Substitutions in an antibody Fv against a YwqK family antitoxin

The surface covered by this antibody lay across the β-strands and adjoining loops of a YwqK family antitoxin from a Hydrogenedentes bacterium, possibly one domain of a larger protein. The structures and outcomes described here were computed rather than measured, and remain plausible but unverified predictions.

Target: MAAKKSKPAPFVKYHRDGTVWAKGQTVDGAPVGYWEWFRKDGVIMRSGYFDENGAQTGEWTTYNRNGDVYKVTSVKSKPPRPKRK

Starting Fv: VH: QVQLVQSGAEVKKPGSSVKVSCKASGGKSGAIAVSWVRQAPGQGLEWMGWIDTLEDTLNYAQKFQGRVIITADESSNTAYMELNSLKSEDTAVYYCAKLEYLPTDAFSRRSPYVMDIWGQGTMVTVSS VL: DIVLTQTPLSLPVSLGDQASISCRSSQSVLSSNGDSLLHWYLQKPGQSPKLLIYKASDRASGVPDRFSGSGSGTDFTLKISRVEAEDLGVYFCSQSTHDYPITFGAGTKLELK

HC and LC mark the binder's heavy and light chains, each numbered sequentially. Every trial modified the best design so far, called the reference, and was compared with it. The first reference was the starting Fv, which the model could not place confidently on the target.

In trial 1, HC E55→F and A106→F were expected to leave affinity essentially unchanged. Adding aromatic rings to CDR-H2 and CDR-H3 produced no reliable binding mode, and neither was kept.

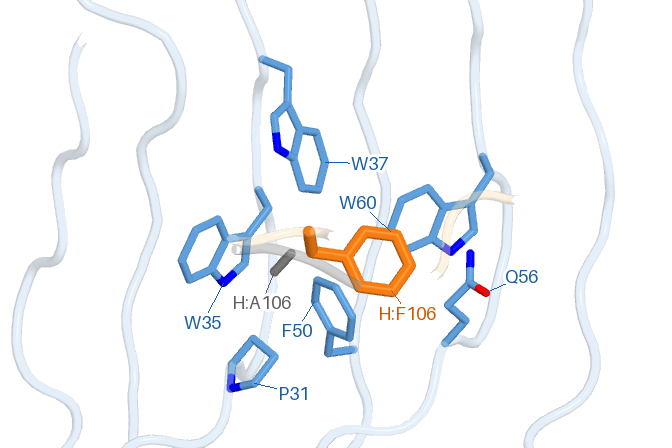
HC A106→F near target P31, W35 and F50, with the old side chain gray, the new one orange and target residues blue. Only one of the repeated predictions is pictured each time, with dashes for its possible hydrogen bonds; the text counts only contacts that most of the models share.

With HC Y101→F and LC G34→P in trial 2, the modelled association seemed to hold. Removing a hydroxyl from CDR-H3 and stiffening CDR-L1 left the placement uncertain, and the reference stood.

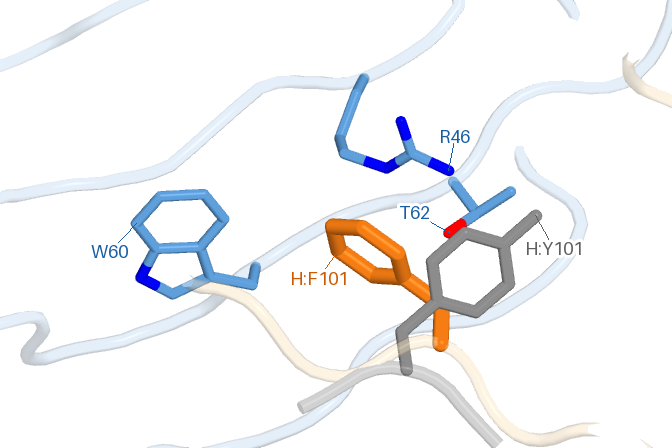
HC Y101→F near target R46, W60 and T62.

Predicted binding after HC T104→I, in trial 3, was about the same. Isoleucine made CDR-H3 more hydrophobic, but the complex remained poorly defined and the substitution was set aside.

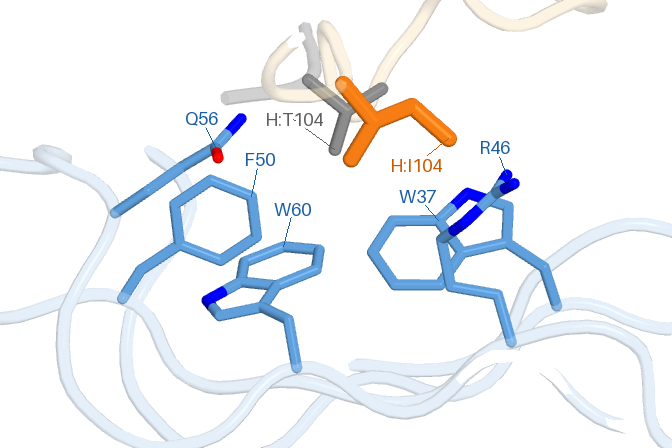
HC T104→I near target W37, R46, F50 and W60.

In trial 4, HC K28→R, L54→Y and D56→Q were expected to lower affinity. With no dependable structure before or after, contacts could not explain the decline. These CDR-H1 and CDR-H2 substitutions were dropped.

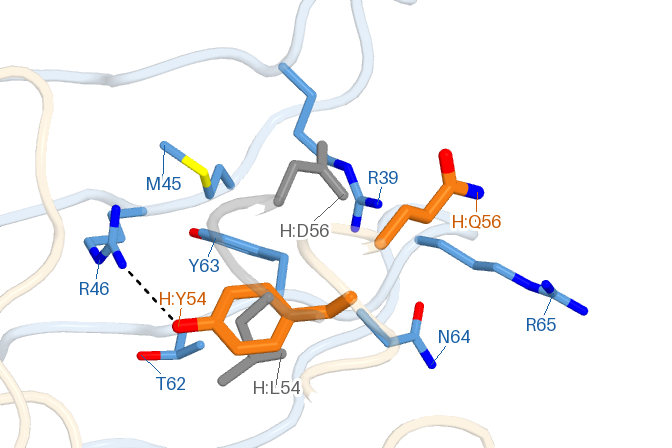
HC L54→Y and D56→Q near target R39, N64 and R65.

With HC R109→Y in trial 5, the modelled association seemed to improve greatly. A confident complex appeared, in which this CDR-H3 tyrosine lay against target K13, Y14 and W21 and hydrogen-bonded to the Y14 backbone. Its ring probably suited the flat tryptophan and the aliphatic stem of the lysine, whereas arginine would have brought a like charge toward K13. This design became the reference.

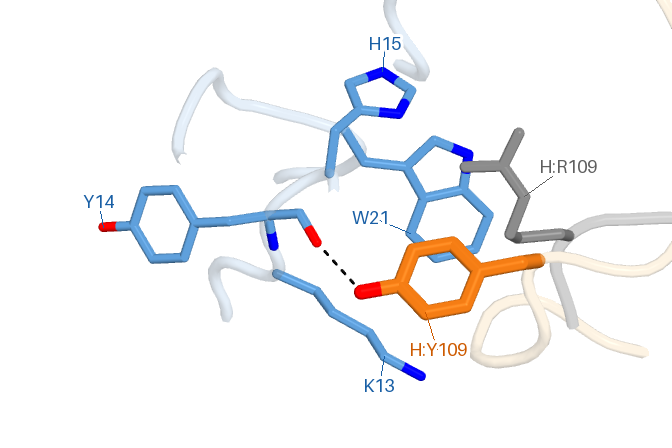
HC R109→Y near target K13, Y14 and W21.

Predicted binding after HC P103→F, in trial 6, was about the same. The CDR-H3 proline had rested on target Q56 and W60; phenylalanine rested on R46 and W60 and preserved the backbone hydrogen bond to Q56. Salt bridges from HC E74 to target R65 and LC D35 to target R81 disappeared, perhaps offsetting any benefit from the ring. Proline stayed.

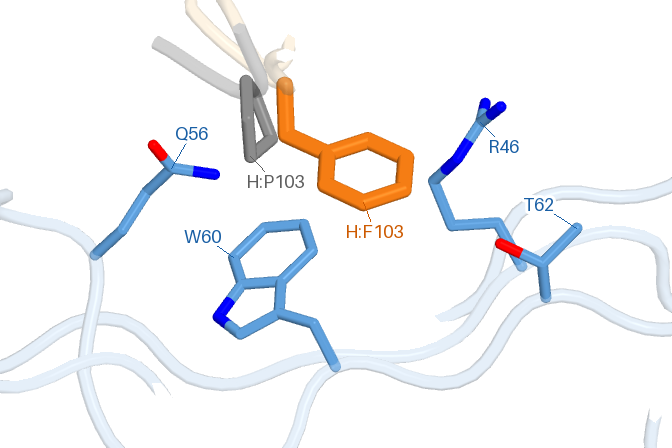
HC P103→F near target R46, Q56 and W60.

In trial 7, HC P103→D and Y109→H were expected to lower affinity sharply. The complex lost its definition, and both were rejected. Histidine, smaller and more polar than tyrosine, may have failed to cover target W21 or reach the Y14 backbone, although aspartate also replaced proline's packing surface with a charge.

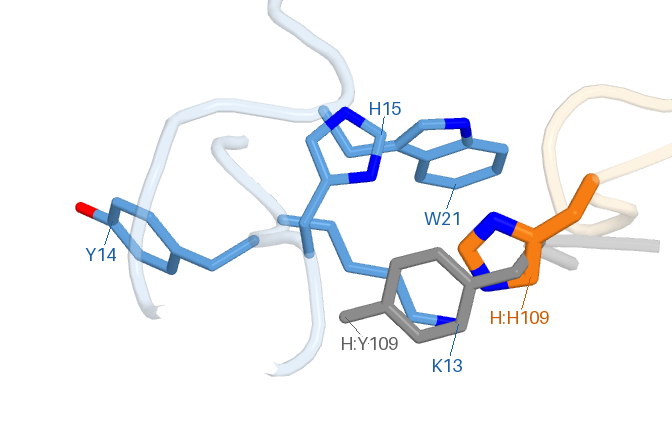
HC Y109→H near target K13, Y14 and W21.

With HC Y101→R, T104→I and R110→Q in trial 8, the modelled association seemed to improve. Threonine 104 had only grazed target Q56, but isoleucine nestled against W37, R46, F50 and W60, with a backbone hydrogen bond to Q56. Arginine 101 traded tyrosine's packing on target R46 for an unfavorable like-charge approach, and position 110 made no lasting contact in either form. HC L54 gained packing on target T62, while HC P103 lost its Q56 hydrogen bond and W60 contact.

Filling the aromatic patch was the likeliest source of the gain, though it was not isolated. The same isoleucine had not helped in trial 3, so it may have needed HC Y109 to seat the loop first. All three substitutions entered the reference.

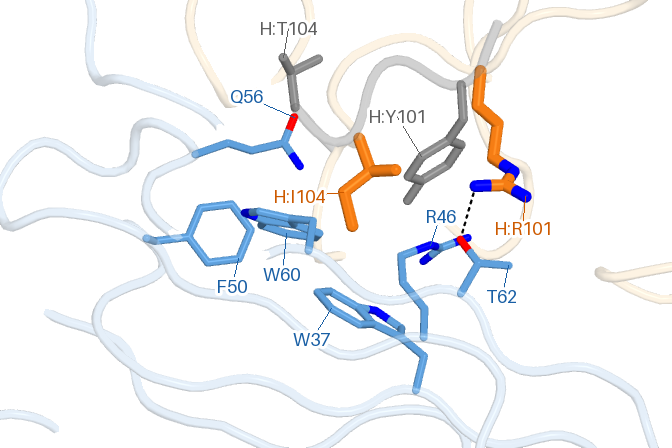
HC T104→I and Y101→R near target W37, R46, F50 and W60.

Predicted binding after HC D56→K and I104→F, in trial 9, was much weaker. No reliable complex remained, and neither was kept. The CDR-H2 aspartate had formed salt bridges with target R39 and R65, which would tend to repel lysine. Phenylalanine may also have been too bulky for the space isoleucine filled.

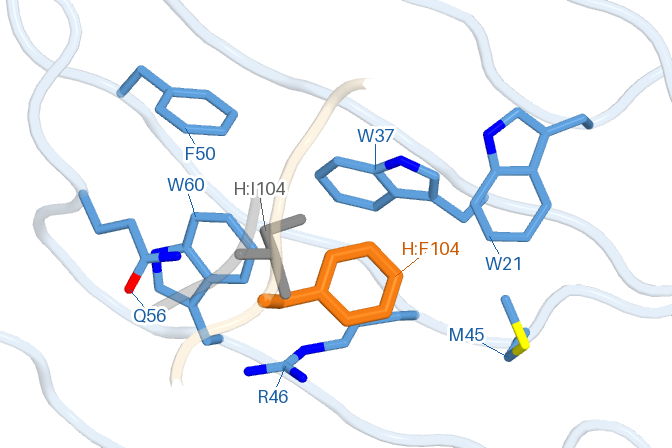
HC I104→F near target W37, F50 and W60.

In trial 10, HC A31→K and E55→G with LC S57→G were expected to lower affinity greatly. The placement became uncertain, and the set was discarded. In CDR-H1, alanine had sat against target Y70, where a long cation might fit poorly. Glycine could replace neither the glutamate's packing on target M45 nor its salt bridge to R46. The CDR-L2 serine had made no persistent contact, making the HC substitutions likelier causes.

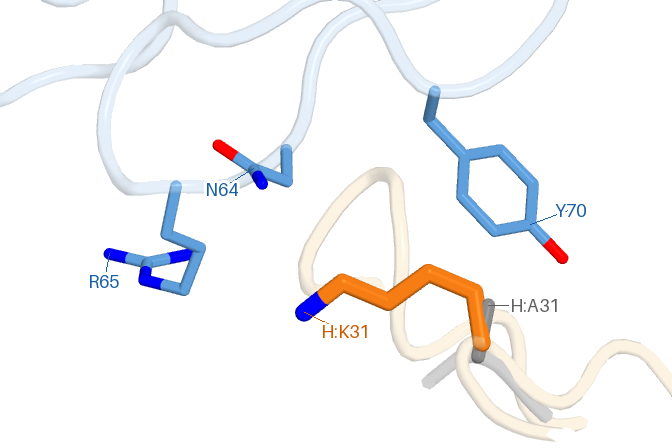
HC A31→K near target N64, R65 and Y70.

With HC R101→T, A106→M and LC S57→A in trial 11, the modelled association seemed to deteriorate severely. Again no confident complex formed, and the reference stood. Alanine 106 had tucked against target P31, W35 and F50 while its backbone hydrogen-bonded to W37, so methionine may have crowded a close fit. Threonine removed a like charge near target R46, but its own effect could not be separated.

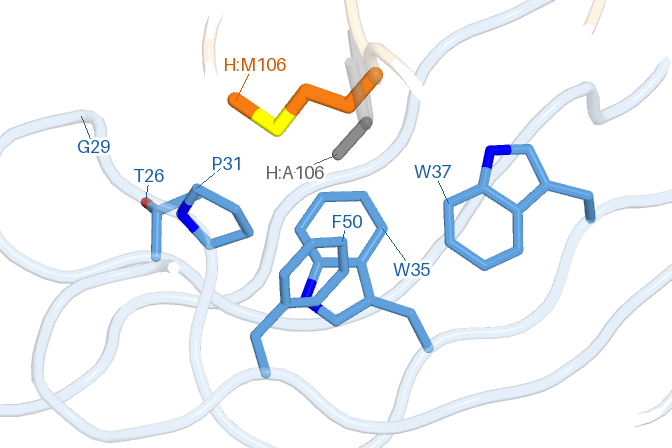
HC A106→M near target P31, W35, W37 and F50.

Predicted binding after HC S29→P, in trial 12, was about the same. The CDR-H1 serine had brushed target Y70, and proline made a backbone hydrogen bond to it. The extra contact brought no evident advantage, so serine stayed.

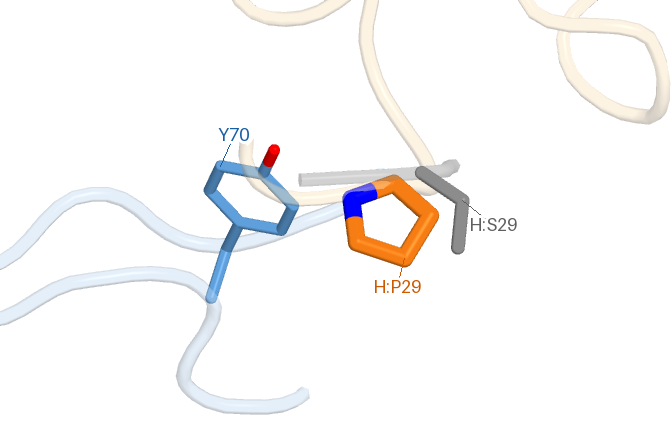
HC S29→P beside target Y70.

In trial 13, HC F107→R, Y109→P and S111→G were expected to lower affinity drastically. The defined complex vanished, and all were rejected. Phenylalanine 107 had packed against target F11, T26, P31 and W35, with a backbone hydrogen bond to K13. Arginine probably suited this largely nonpolar patch poorly, while proline removed the neighboring aromatic contact with target W21. Serine 111 had scarcely reached target R46.

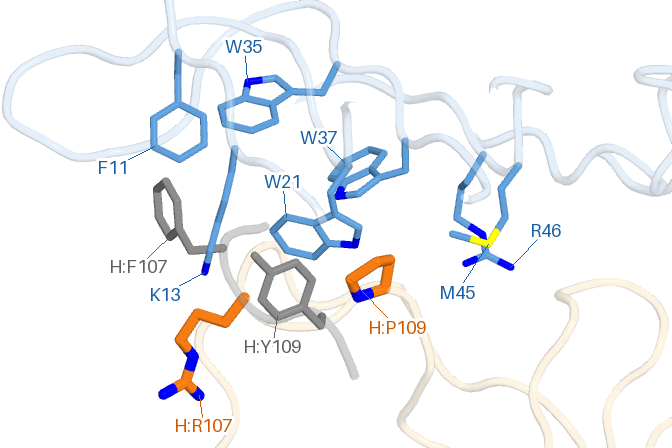
HC F107→R and Y109→P near target F11, K13, W21 and W35.

With HC P103→D and LC D99→Q in trial 14, the modelled association seemed to hold. Aspartate exchanged proline's packing on target Q56 for a salt bridge to K78, and HC I104 shifted its packing from target W37 to Q56. The CDR-L3 position stayed out of steady contact. Neither was adopted, but this tolerance of aspartate pointed to HC Y109→H as the main problem in trial 7, albeit in a different background.

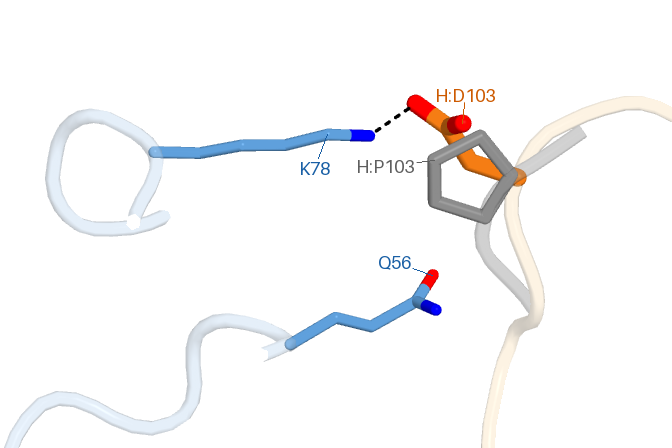
HC P103→D near target Q56 and K78.

Predicted binding after HC D56→E and S108→R, in trial 15, was stronger. Glutamate kept the salt bridge to target R39 and packed against R65 instead of pairing with its charge. Position 108 in CDR-H3 only skimmed target W21, before and after. The longer acid may have fitted better between the arginines, but the contacts did not settle which substitution helped. Both joined the reference.

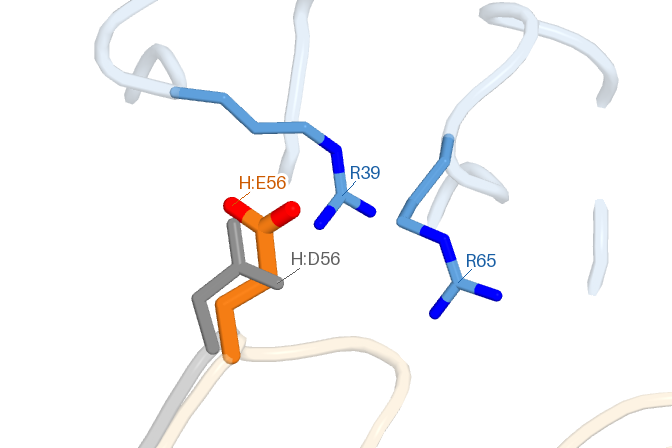
HC D56→E near target R39 and R65.

In trial 16, HC F107→Y and LC G34→N were expected to lower affinity steeply. The model no longer placed the Fv confidently, and both were dropped. The added hydroxyl may have lacked room or a polar partner among target F11, T26, P31 and W35. Alternatively, asparagine may have reshaped CDR-L1, although the glycine had only lightly contacted target R81.

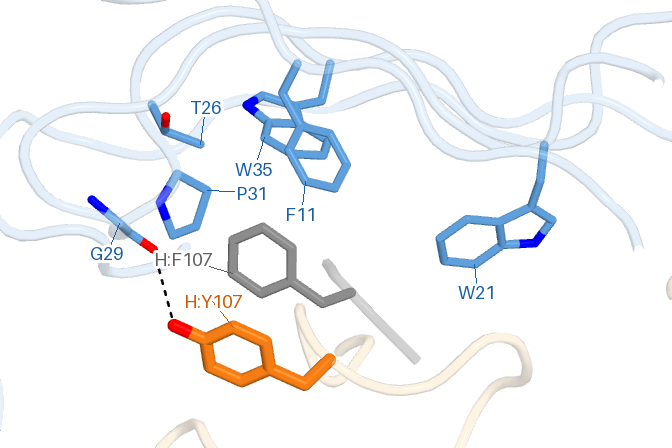
HC F107→Y near target F11, T26, P31 and W35.

With HC K28→R, L54→M and LC N33→F in trial 17, the modelled association seemed to deteriorate. Arginine kept lysine's packing on target Y70 and reached K71, but lost the hydrogen bond to the Y70 backbone. Methionine preserved leucine's contacts with target R39, N64 and Y70 and added T62. Phenylalanine packed on target F50, whereas asparagine had grazed R81. LC D35 gained a salt bridge to target R81, and HC S111 lost its hydrogen bond to R46. The added contacts apparently did not repay the lost hydrogen bonds, and the set was rejected.

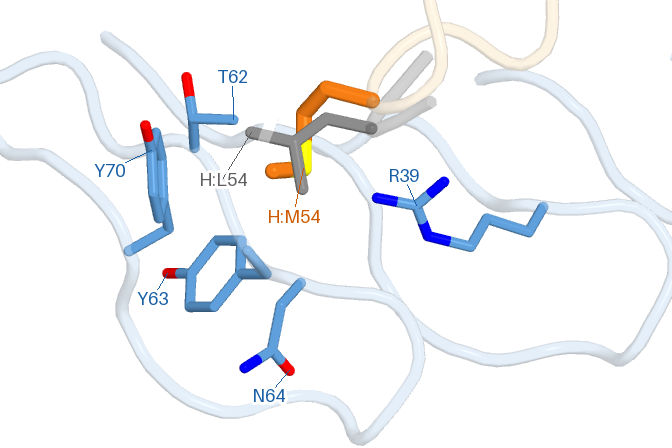
HC L54→M near target R39, T62, N64 and Y70.

The best design was therefore that of trial 15, carrying HC D56→E, Y101→R, T104→I, S108→R, R109→Y and R110→Q. Its interface was confidently modelled, and its predicted binding far exceeded that of the starting Fv.

Final Fv: VH: QVQLVQSGAEVKKPGSSVKVSCKASGGKSGAIAVSWVRQAPGQGLEWMGWIDTLEETLNYAQKFQGRVIITADESSNTAYMELNSLKSEDTAVYYCAKLERLPIDAFRYQSPYVMDIWGQGTMVTVSS VL: DIVLTQTPLSLPVSLGDQASISCRSSQSVLSSNGDSLLHWYLQKPGQSPKLLIYKASDRASGVPDRFSGSGSGTDFTLKISRVEAEDLGVYFCSQSTHDYPITFGAGTKLELK

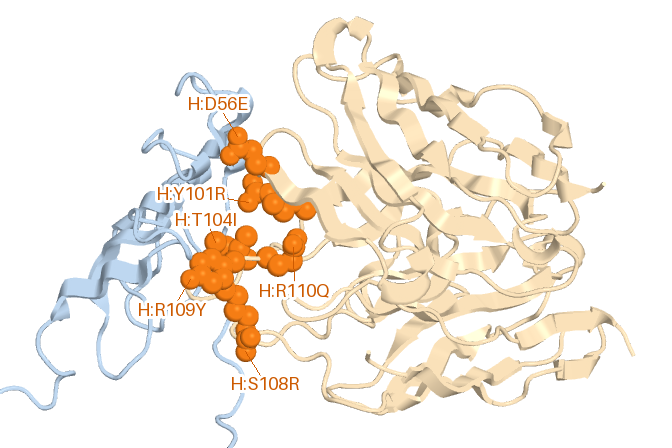
The final complex, with the target pale blue, the binder pale orange and side chains that differ from the start as orange spheres.

The predictions favored a CDR-H3 whose side chains matched the target's aromatic face. The clearest preference was for tyrosine at HC 109, against target K13 and W21. Evidence from combined substitutions also supported a branched aliphatic residue at HC 104 beside target W37 and W60, a small one at HC 106 against P31, W35 and F50, and phenylalanine at HC 107 beside F11.

Around this core, the predictions favored acids at HC 55 and 56, facing target R46 and R39, with framework HC E74 pairing with R65. HC K28, a small HC A31 and a hydrophobic HC L54 gathered around target Y70. The light chain contributed few contacts, and HC 29 and 103 tolerated change. The substitutions to avoid appeared to be those that removed or reversed the CDR-H2 negative charges, enlarged HC 104 beyond isoleucine or HC 106 beyond alanine, made HC 107 more polar, or took the tyrosine from HC 109.